# Side-chain swaps in a minibinder against a fungal DUF757 protein

The target was a fungal DUF757-domain-containing protein: MTENFDAEKADNLPEIEKQWAVKATHQAETYWNLLTAIPGSKLRLTTCDDEIYAAFLVTFPNFNIKNIDEDNFKSEKSKAKWREFHRGLENKVEDHNFGTLLRKRVDGEYNAENGVFATRLQFYAIEIARNKQGLNDIHCKRN

The starting design was a 64-residue helical minibinder: SNLTEFEKEDALERQLAKVIVILMEYLRGQITERQAKRKLRRVARKMKENGNYRAYRRLMRFIQ

Predicted starting complex, target first:
Amino acid sequence: MTENFDAEKADNLPEIEKQWAVKATHQAETYWNLLTAIPGSKLRLTTCDDEIYAAFLVTFPNFNIKNIDEDNFKSEKSKAKWREFHRGLENKVEDHNFGTLLRKRVDGEYNAENGVFATRLQFYAIEIARNKQGLNDIHCKRN
Amino acid sequence: SNLTEFEKEDALERQLAKVIVILMEYLRGQITERQAKRKLRRVARKMKENGNYRAYRRLMRFIQ
């Protein structure tokens, strides 16, 4: 709500939304291109991937990283647990709350049926786990 | 619509995901600029229906 309250900043708002939409789209496209070019198991997404992965496994030991149920992922209970996760790692990931697109099924592409809105930290936690477990390797098209 | 604040936030996030997908389709050449704008206008209408008025106005300006 804080970003929506100030009419005096109206002239800046279109530029802010333009930057977000372009950045989020470019990030998703760049990441997909990386997954098709390099086996995910060989990718590093942050300088602290190991710490994020360890924390993810502790906090979400039963999380189904192969197939995200959107209703469950966005439930109040889930969001409360993710807020705790964010609090523990907020100083490790720049712009950890930046809105980005996460694929629901690991074996699918970005498309209308396979995308869910996520924070950057949620994206990293889940995609680092997918990569370290080799689940994204199927997308690599190198011969 | 008589959505709670939680429901309005959830609805907004679902529409923002669609914005990103539509823009990726456009960048990949799967749809034309006209098709992308038409799809984004439908997303904006849904934002307005769900009470996400600030997001609606921001998206409409972006489409222009």
């Amino acid at each position: 709500m804080t970003e929506n309250f100030d009419a005096e900043k109206a002239d800046n708002l279109p530029e802010i939304e333009k930057q977000w939409a372009v950045k989020a789209t470019h990030q998703a496209e760049t990441y997909w291109n990386l997954l098709t070019a390099i086996p995910g198991s060989k990718l590093r997404l942050t300088t602290c991937d190991d710490e994020i992965y360890a924390a993810f496994l502790v906090t979400f030991p039963n999380f189904n990283i192969k197939n995200i149920d959107e209703d469950n992922f966005k439930s109040e209970k889930s969001k409360a647990k993710w807020r705790e996760f964010h609090r523990g790692l907020e100083n490790k990931v720049e712009d950890h709350n930046f809105g980005t697109l996460l694929r629901k099924r690991v074996d699918g592409e970005y498309n209308a049926e396979n995308g869910v809105f996520a924070t950057r930290l949620q994206f990293y936690a889940i995609e680092i786990a997918r990569n370290k477990q080799g689940l994204n390797d199927i997308h690599c098209k190198r011969n | 619509s008589n959505l709670t604040e939680f429901e309005k936030e959830d609805a907004l996030e679902r529409q923002l995901a669609k914005v990103i997908v539509i823009l990726m389709e456009y960048l990949r050449g799967q749809i034309t600029e006209r098709q992308a704008k038409r799809k984004l206008r439908r997303v904006a209408r849904k934002m307005k229906e769900n009470g996400n008025y600030r997001a609606y106005r921001r998206l409409m300006r972006f489409i222009q």

The site centred on a largely hydrophobic patch formed by target Trp20, Ala24, Leu101, Val116 and Phe117, bordered by charged residues including Glu29, Glu70, Lys74 and Lys79. The binder laid helix 1 across this patch, while helix 3 reached target Pro14, Glu17 and Lys18.

Every binding verdict here came from a predicted interface score, and the structures too were computed, not measured. Each round made one or more swaps in the baseline, the best design up to that point.

## Round 1: p.Lys8Arg

Predicted affinity decreased sharply with p.Lys8Arg. Binder Lys8, in helix 1, had no consistent contact with the target, yet the arginine variant could not be placed reliably. The swap kept the positive charge, and the contacts did not explain the loss.

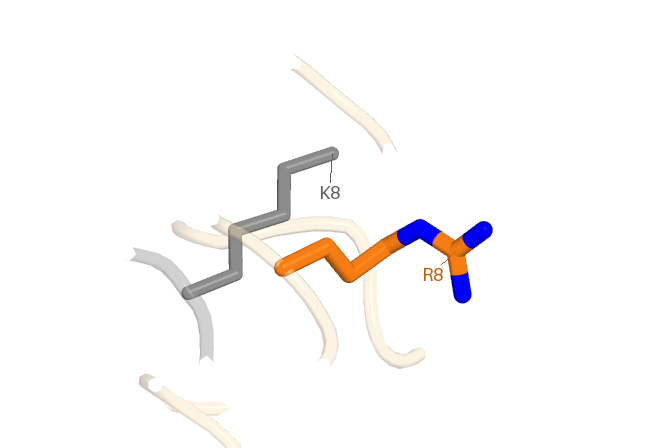
The p.Lys8Arg swap, with the old side chain gray and the new one orange; target residues, blue in the close-ups, are too distant to appear here. Only one of the repeated predictions is pictured each time, with dashes for its possible hydrogen bonds; the description keeps to bonds found in a majority of the models.

## Round 2: p.Leu16Met

The p.Leu16Met variant was far inferior by the score. In helix 1, leucine and methionine both rested against target Trp20 and Phe117. Since the partners were the same, shape may have mattered: branched leucine could fit these aromatic rings more snugly than flexible methionine.

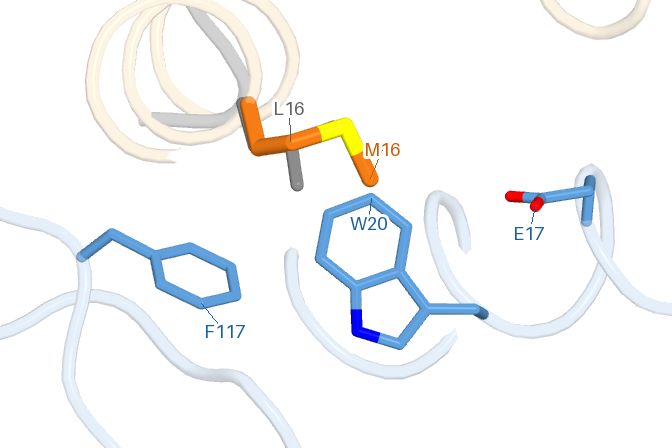
The p.Leu16Met swap beside target Glu17, Trp20 and Phe117.

## Round 3: p.Met24Tyr

The predicted effect of p.Met24Tyr was strongly negative. Binder Met24 had reached from helix 1 to target Ala28, Glu29 and Tyr110, whereas tyrosine left the complex without a dependable model. A rigid ring may not have fitted where methionine could bend.

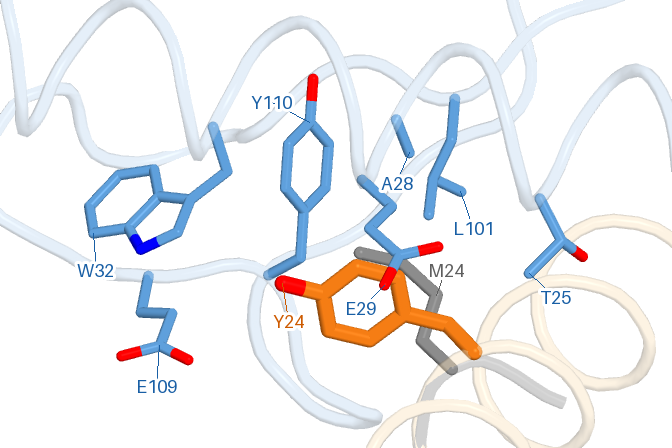
The p.Met24Tyr swap among target residues including Ala28, Glu29, Trp32 and Tyr110.

## Round 4: p.Leu23His

With p.Leu23His, predicted binding was greatly reduced. The helix 1 leucine had touched target Ala21 and Thr25. Histidine traded Ala21 for Val22 and added a hydrogen bond to Thr25, while binder Val21 picked up target Leu101. These gains apparently did not repay the cost of putting a polar ring in a nonpolar side chain's place.

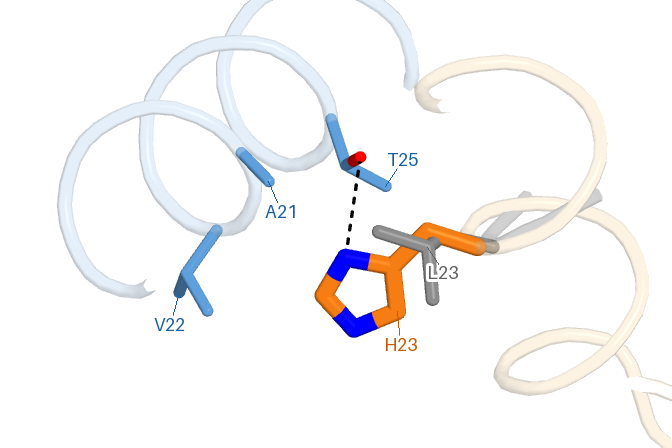
The p.Leu23His swap next to target Ala21, Val22 and Thr25.

## Round 5: p.Glu13Arg

The charge reversal p.Glu13Arg brought a large decrease in predicted affinity. Binder Glu13, in helix 1, had formed salt bridges with target Lys74 and Lys79 and leaned on Phe117. With arginine, no convincing arrangement emerged, plausibly because attraction to the lysines had turned into repulsion.

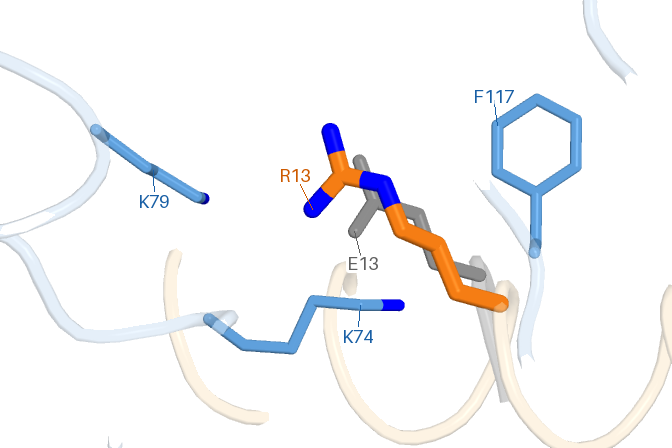
The p.Glu13Arg swap with target Lys74, Lys79 and Phe117.

## Round 6: p.Val21Phe

By the score, p.Val21Phe was much inferior to the baseline. The compact helix 1 valine had sat against target Asn111 and Ala112, but with phenylalanine the binder's position became uncertain. There was probably too little room for the ring.

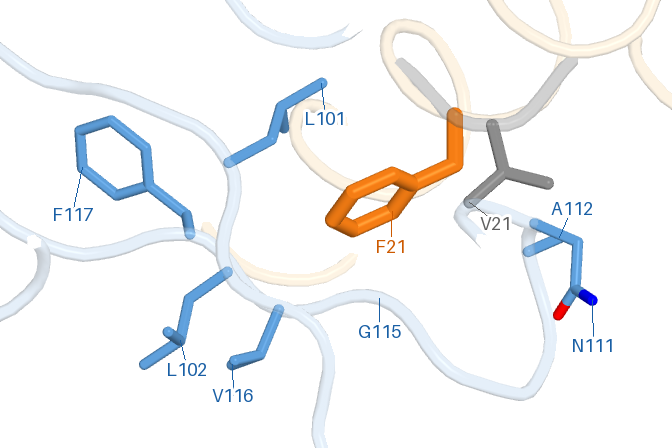
The p.Val21Phe swap amid target residues including Leu101, Asn111, Ala112 and Val116.

## Round 7: p.Arg28Tyr

Predicted binding was severely reduced by p.Arg28Tyr. Binder Arg28, late in helix 1, had lain against target Glu29 and formed a salt bridge with it. The tyrosine variant found no reliable placement, perhaps because a neutral ring could not replace that charge pairing.

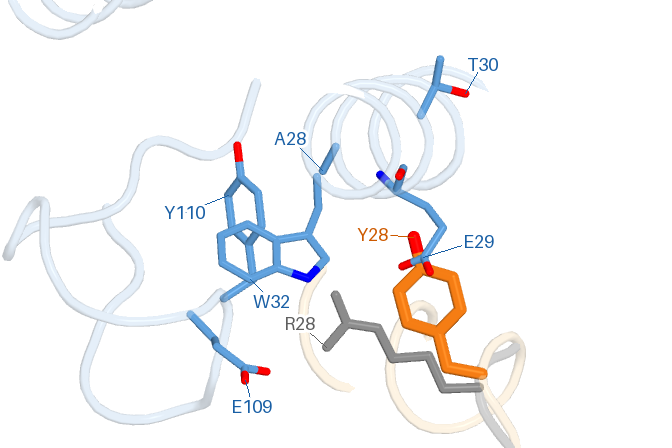
The p.Arg28Tyr swap laid onto the earlier pose, near target Glu29, Trp32 and Tyr110.

## Round 8: p.Arg61Lys

The p.Arg61Lys swap had a negative predicted effect. Arginine in helix 3 had touched target Pro14, while lysine held no lasting contact. The binder shifted, bringing its Leu16 against target Ile16 and its Arg54 into a salt bridge with target Glu15. Arginine's longer reach and flat tip may have suited the proline better.

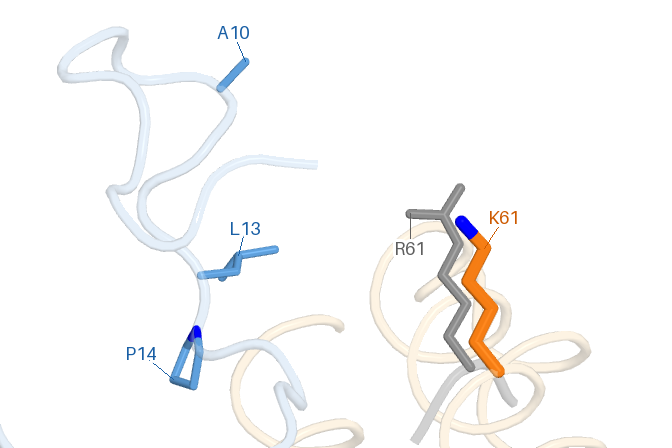
The p.Arg61Lys swap alongside target Ala10, Leu13 and Pro14.

## Round 9: p.Glu9Trp and p.Ile20Phe

Together, p.Glu9Trp and p.Ile20Phe decreased predicted affinity steeply. In helix 1, Glu9 had made a salt bridge with target Lys79, and Ile20 had nestled among target Trp20, Ala24, Thr100 and Leu101. The variant gave no trustworthy complex. Lost charge, crowding in the central patch or both could have been responsible.

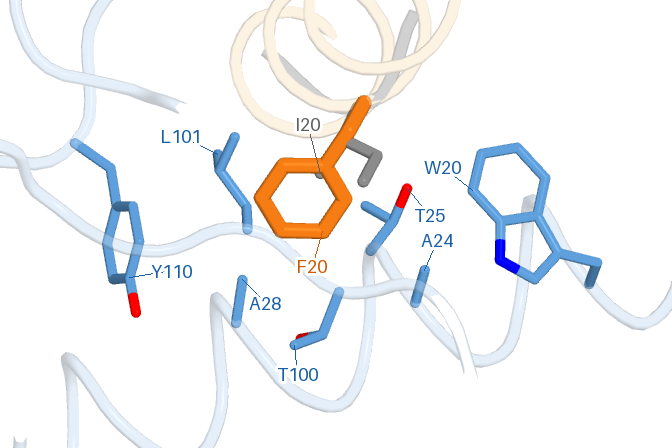
The p.Ile20Phe swap overlaid on the earlier pose, with target Trp20, Ala24, Thr100 and Leu101.

## Round 10: p.Asp10Trp and p.Arg54His

The pair p.Asp10Trp and p.Arg54His proved far inferior by the score. Asp10 in helix 1 had only grazed target Lys74, and Arg54 in helix 3 had only brushed target Leu13. Even so, the variant could not be positioned with confidence. Such faint contacts explained little, and neither swap could be singled out.

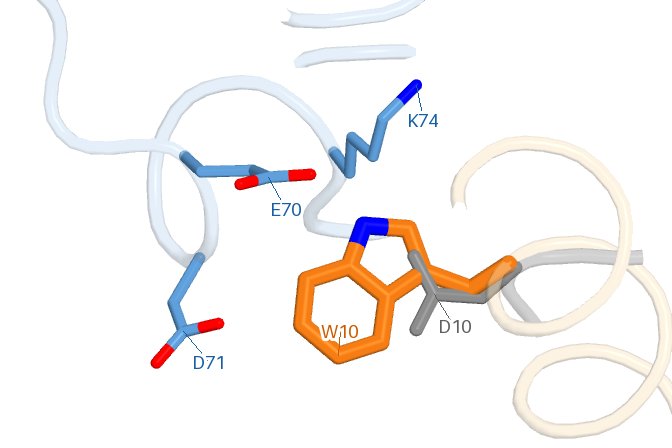
The p.Asp10Trp swap superimposed on the earlier pose, beside target Glu70, Asp71 and Lys74.

## Round 11: p.Glu13His and p.Phe62Val

Combining p.Glu13His with p.Phe62Val had a strongly negative predicted effect. Histidine removed the charge that paired with target Lys74 and Lys79, while valine removed the helix 3 ring that lay against target Lys18. The binding mode was left unresolved. This agreed with round 5, although either swap could have contributed.

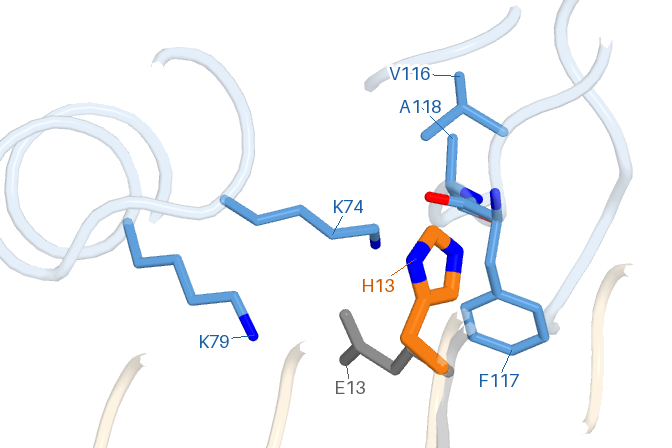
The p.Glu13His swap laid onto the earlier pose, near target Lys74, Lys79 and Phe117.

## Round 12: p.Glu5Pro and p.Tyr26Lys

Predicted binding was improved by p.Glu5Pro with p.Tyr26Lys, and both were carried into the new baseline. Neither helix 1 position held a steady target contact before or after. The binder did shift, adding packing of its Leu12 against target Leu13, its Glu13 against target Lys74, and its Leu16 against target Ile16.

The benefit was presumably indirect. Proline can suit the start of a helix and lysine an exposed surface, but their contributions were not separated.

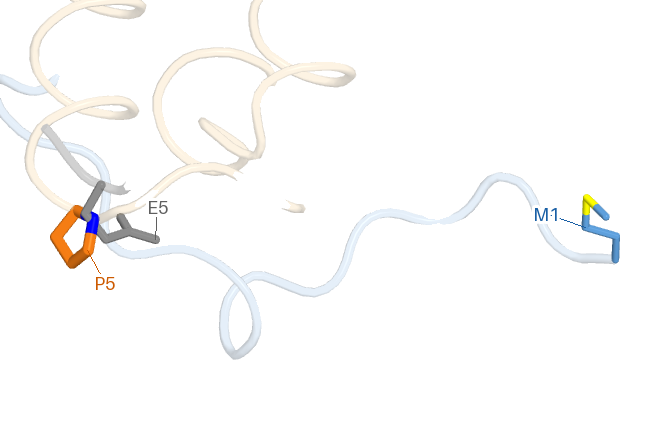
The p.Glu5Pro swap with target Met1.

## Round 13: p.Met47Arg

Against the new baseline, p.Met47Arg decreased predicted affinity substantially. Methionine in helix 2 had packed against target Ile16, whereas arginine merely skimmed target Glu17. The binder moved, and its Glu13, Leu16 and Ile20 lost packing against target Lys74, Ile16 and Trp20, respectively. Replacing a hydrophobic contact with a charge likely unsettled the wider interface.

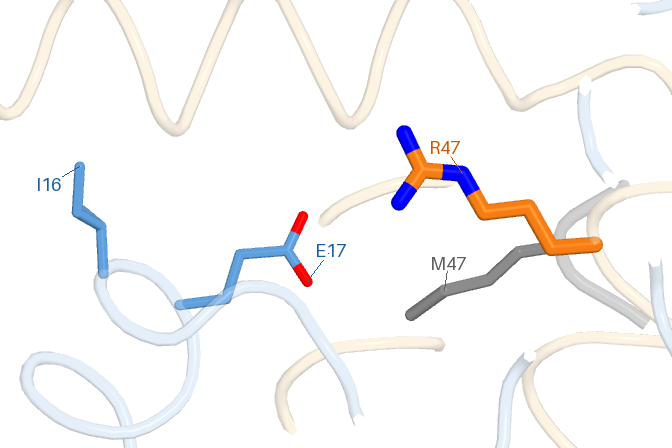
The p.Met47Arg swap next to target Ile16 and Glu17.

## Round 14: p.Lys48Met

Predicted binding was essentially unchanged by p.Lys48Met, so the swap was not kept. Neither side chain at this helix 2 position engaged the target consistently, which may explain the tolerance. Binder Arg58 gained a contact with target Glu17, to no evident benefit.

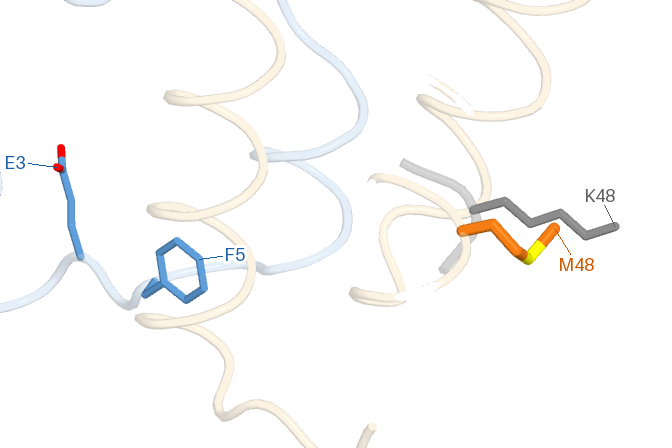
The p.Lys48Met swap with target Glu3 and Phe5.

## Round 15: p.Glu13Trp and p.Phe62Trp

The variant carrying p.Glu13Trp and p.Phe62Trp was greatly inferior by the score. Binder Glu13 had bridged target Lys74 and Lys79, and binder Phe62 had contacted target Lys18 and Ala21. With two tryptophans, no dependable complex was modelled. Loss of the acid was again a plausible cause, as was added bulk at either position.

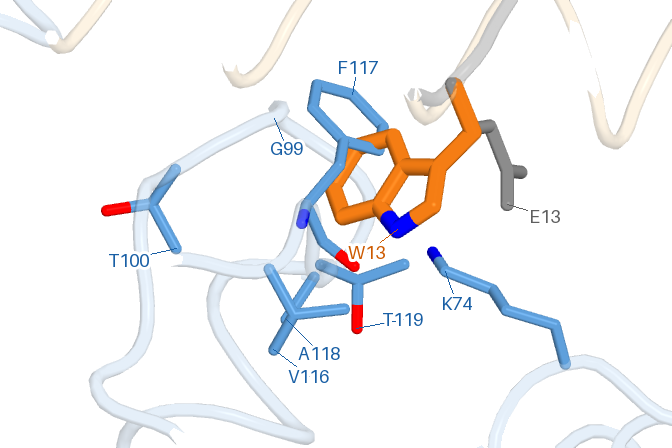
The p.Glu13Trp swap overlaid on the earlier pose, near target Lys74, Thr100, Val116 and Phe117.

## Round 16: p.Asp10Asn

Predicted affinity increased with p.Asp10Asn, which joined the baseline. Aspartate had scarcely reached target Lys74, but asparagine hydrogen-bonded to that residue's backbone and to target Lys79. Binder Phe6 also gained contact with Lys79. In exchange, binder Arg14 lost its packing and salt bridge with target Glu70, and binder Glu13 stopped packing against Lys74 while keeping its salt bridges.

Asparagine is about the size of aspartate, but its amide can donate hydrogen bonds as well as accept them. That probably suited this spot in a way the bulky tryptophan of round 10 could not.

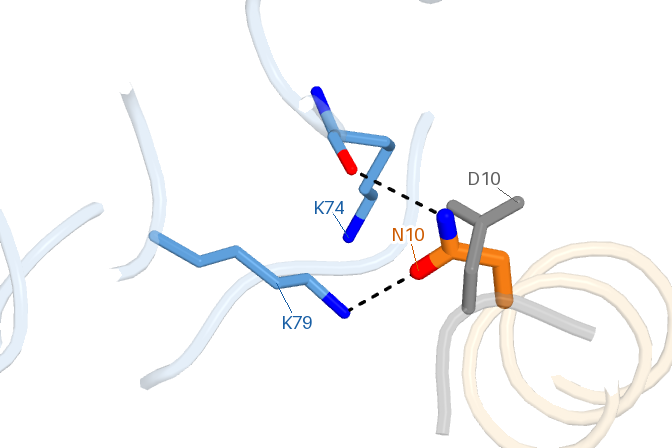
The p.Asp10Asn swap beside target Lys74 and Lys79.

## Round 17: p.Arg54Tyr

The predicted effect of p.Arg54Tyr was roughly neutral, and the baseline kept arginine. This helix 3 position exchanged a salt bridge with target Glu15 for packing against target Lys9. The two interactions may have been of similar value, or neither mattered much.

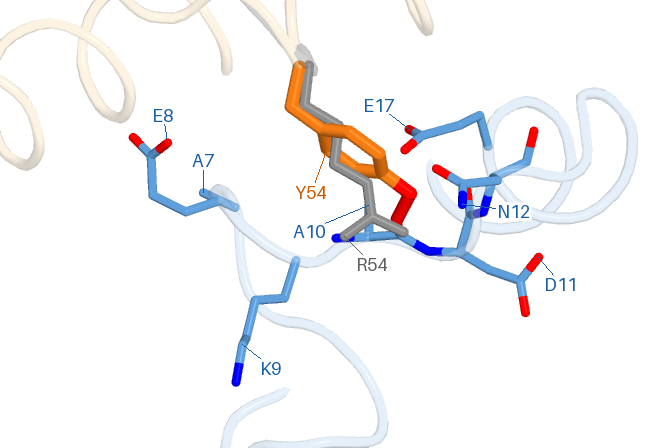
The p.Arg54Tyr swap among target residues including Glu8, Lys9 and Ala10.

## What this target wants from a binder

The best design came from round 16 and carried p.Glu5Pro, p.Asp10Asn and p.Tyr26Lys. It was far superior to the start by the score, and its interface was modelled with confidence.

Its sequence was: SNLTPFEKENALERQLAKVIVILMEKLRGQITERQAKRKLRRVARKMKENGNYRAYRRLMRFIQ

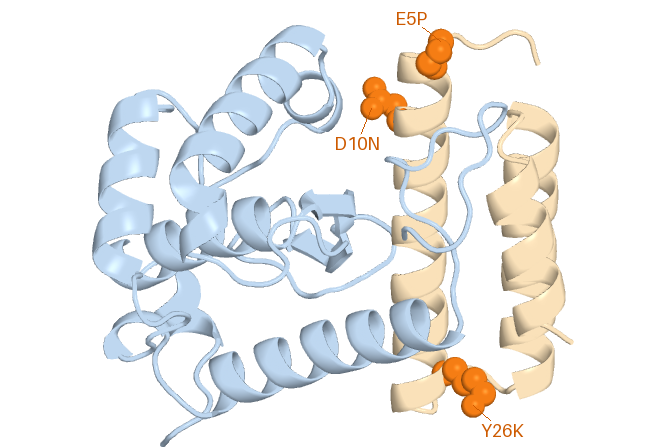
The final complex, with the target pale blue, the binder pale orange and the side chains that differ from the start as orange spheres.

The predictions favored an aliphatic face on binder helix 1: Leu16 against target Trp20 and Phe117, Ile20 in the central patch, and Ala17, Val21, Leu23 and Met24 alongside. Binder Met47 added a nonpolar partner for target Ile16. On helix 3, Phe62 lay against target Lys18 and Ala21, though it was never changed alone.

At the rim, the predictions favored complementary polar groups. Binder Glu13 paired with target Lys74 and Lys79, supported by the acid of Glu9 and the hydrogen-bonding amide of Asn10, while binder Arg28 paired with target Glu29. Binder positions 48 and 54 each tolerated the one swap tested there alone.

For predicted binding, the changes to avoid were rings at binder positions 21, 23 and 24, loss of the matching charge at 13 or 28, and arginine at 47. Even conservative swaps at 8, 16 and 61 were disfavored, so chemical similarity alone was a poor guide.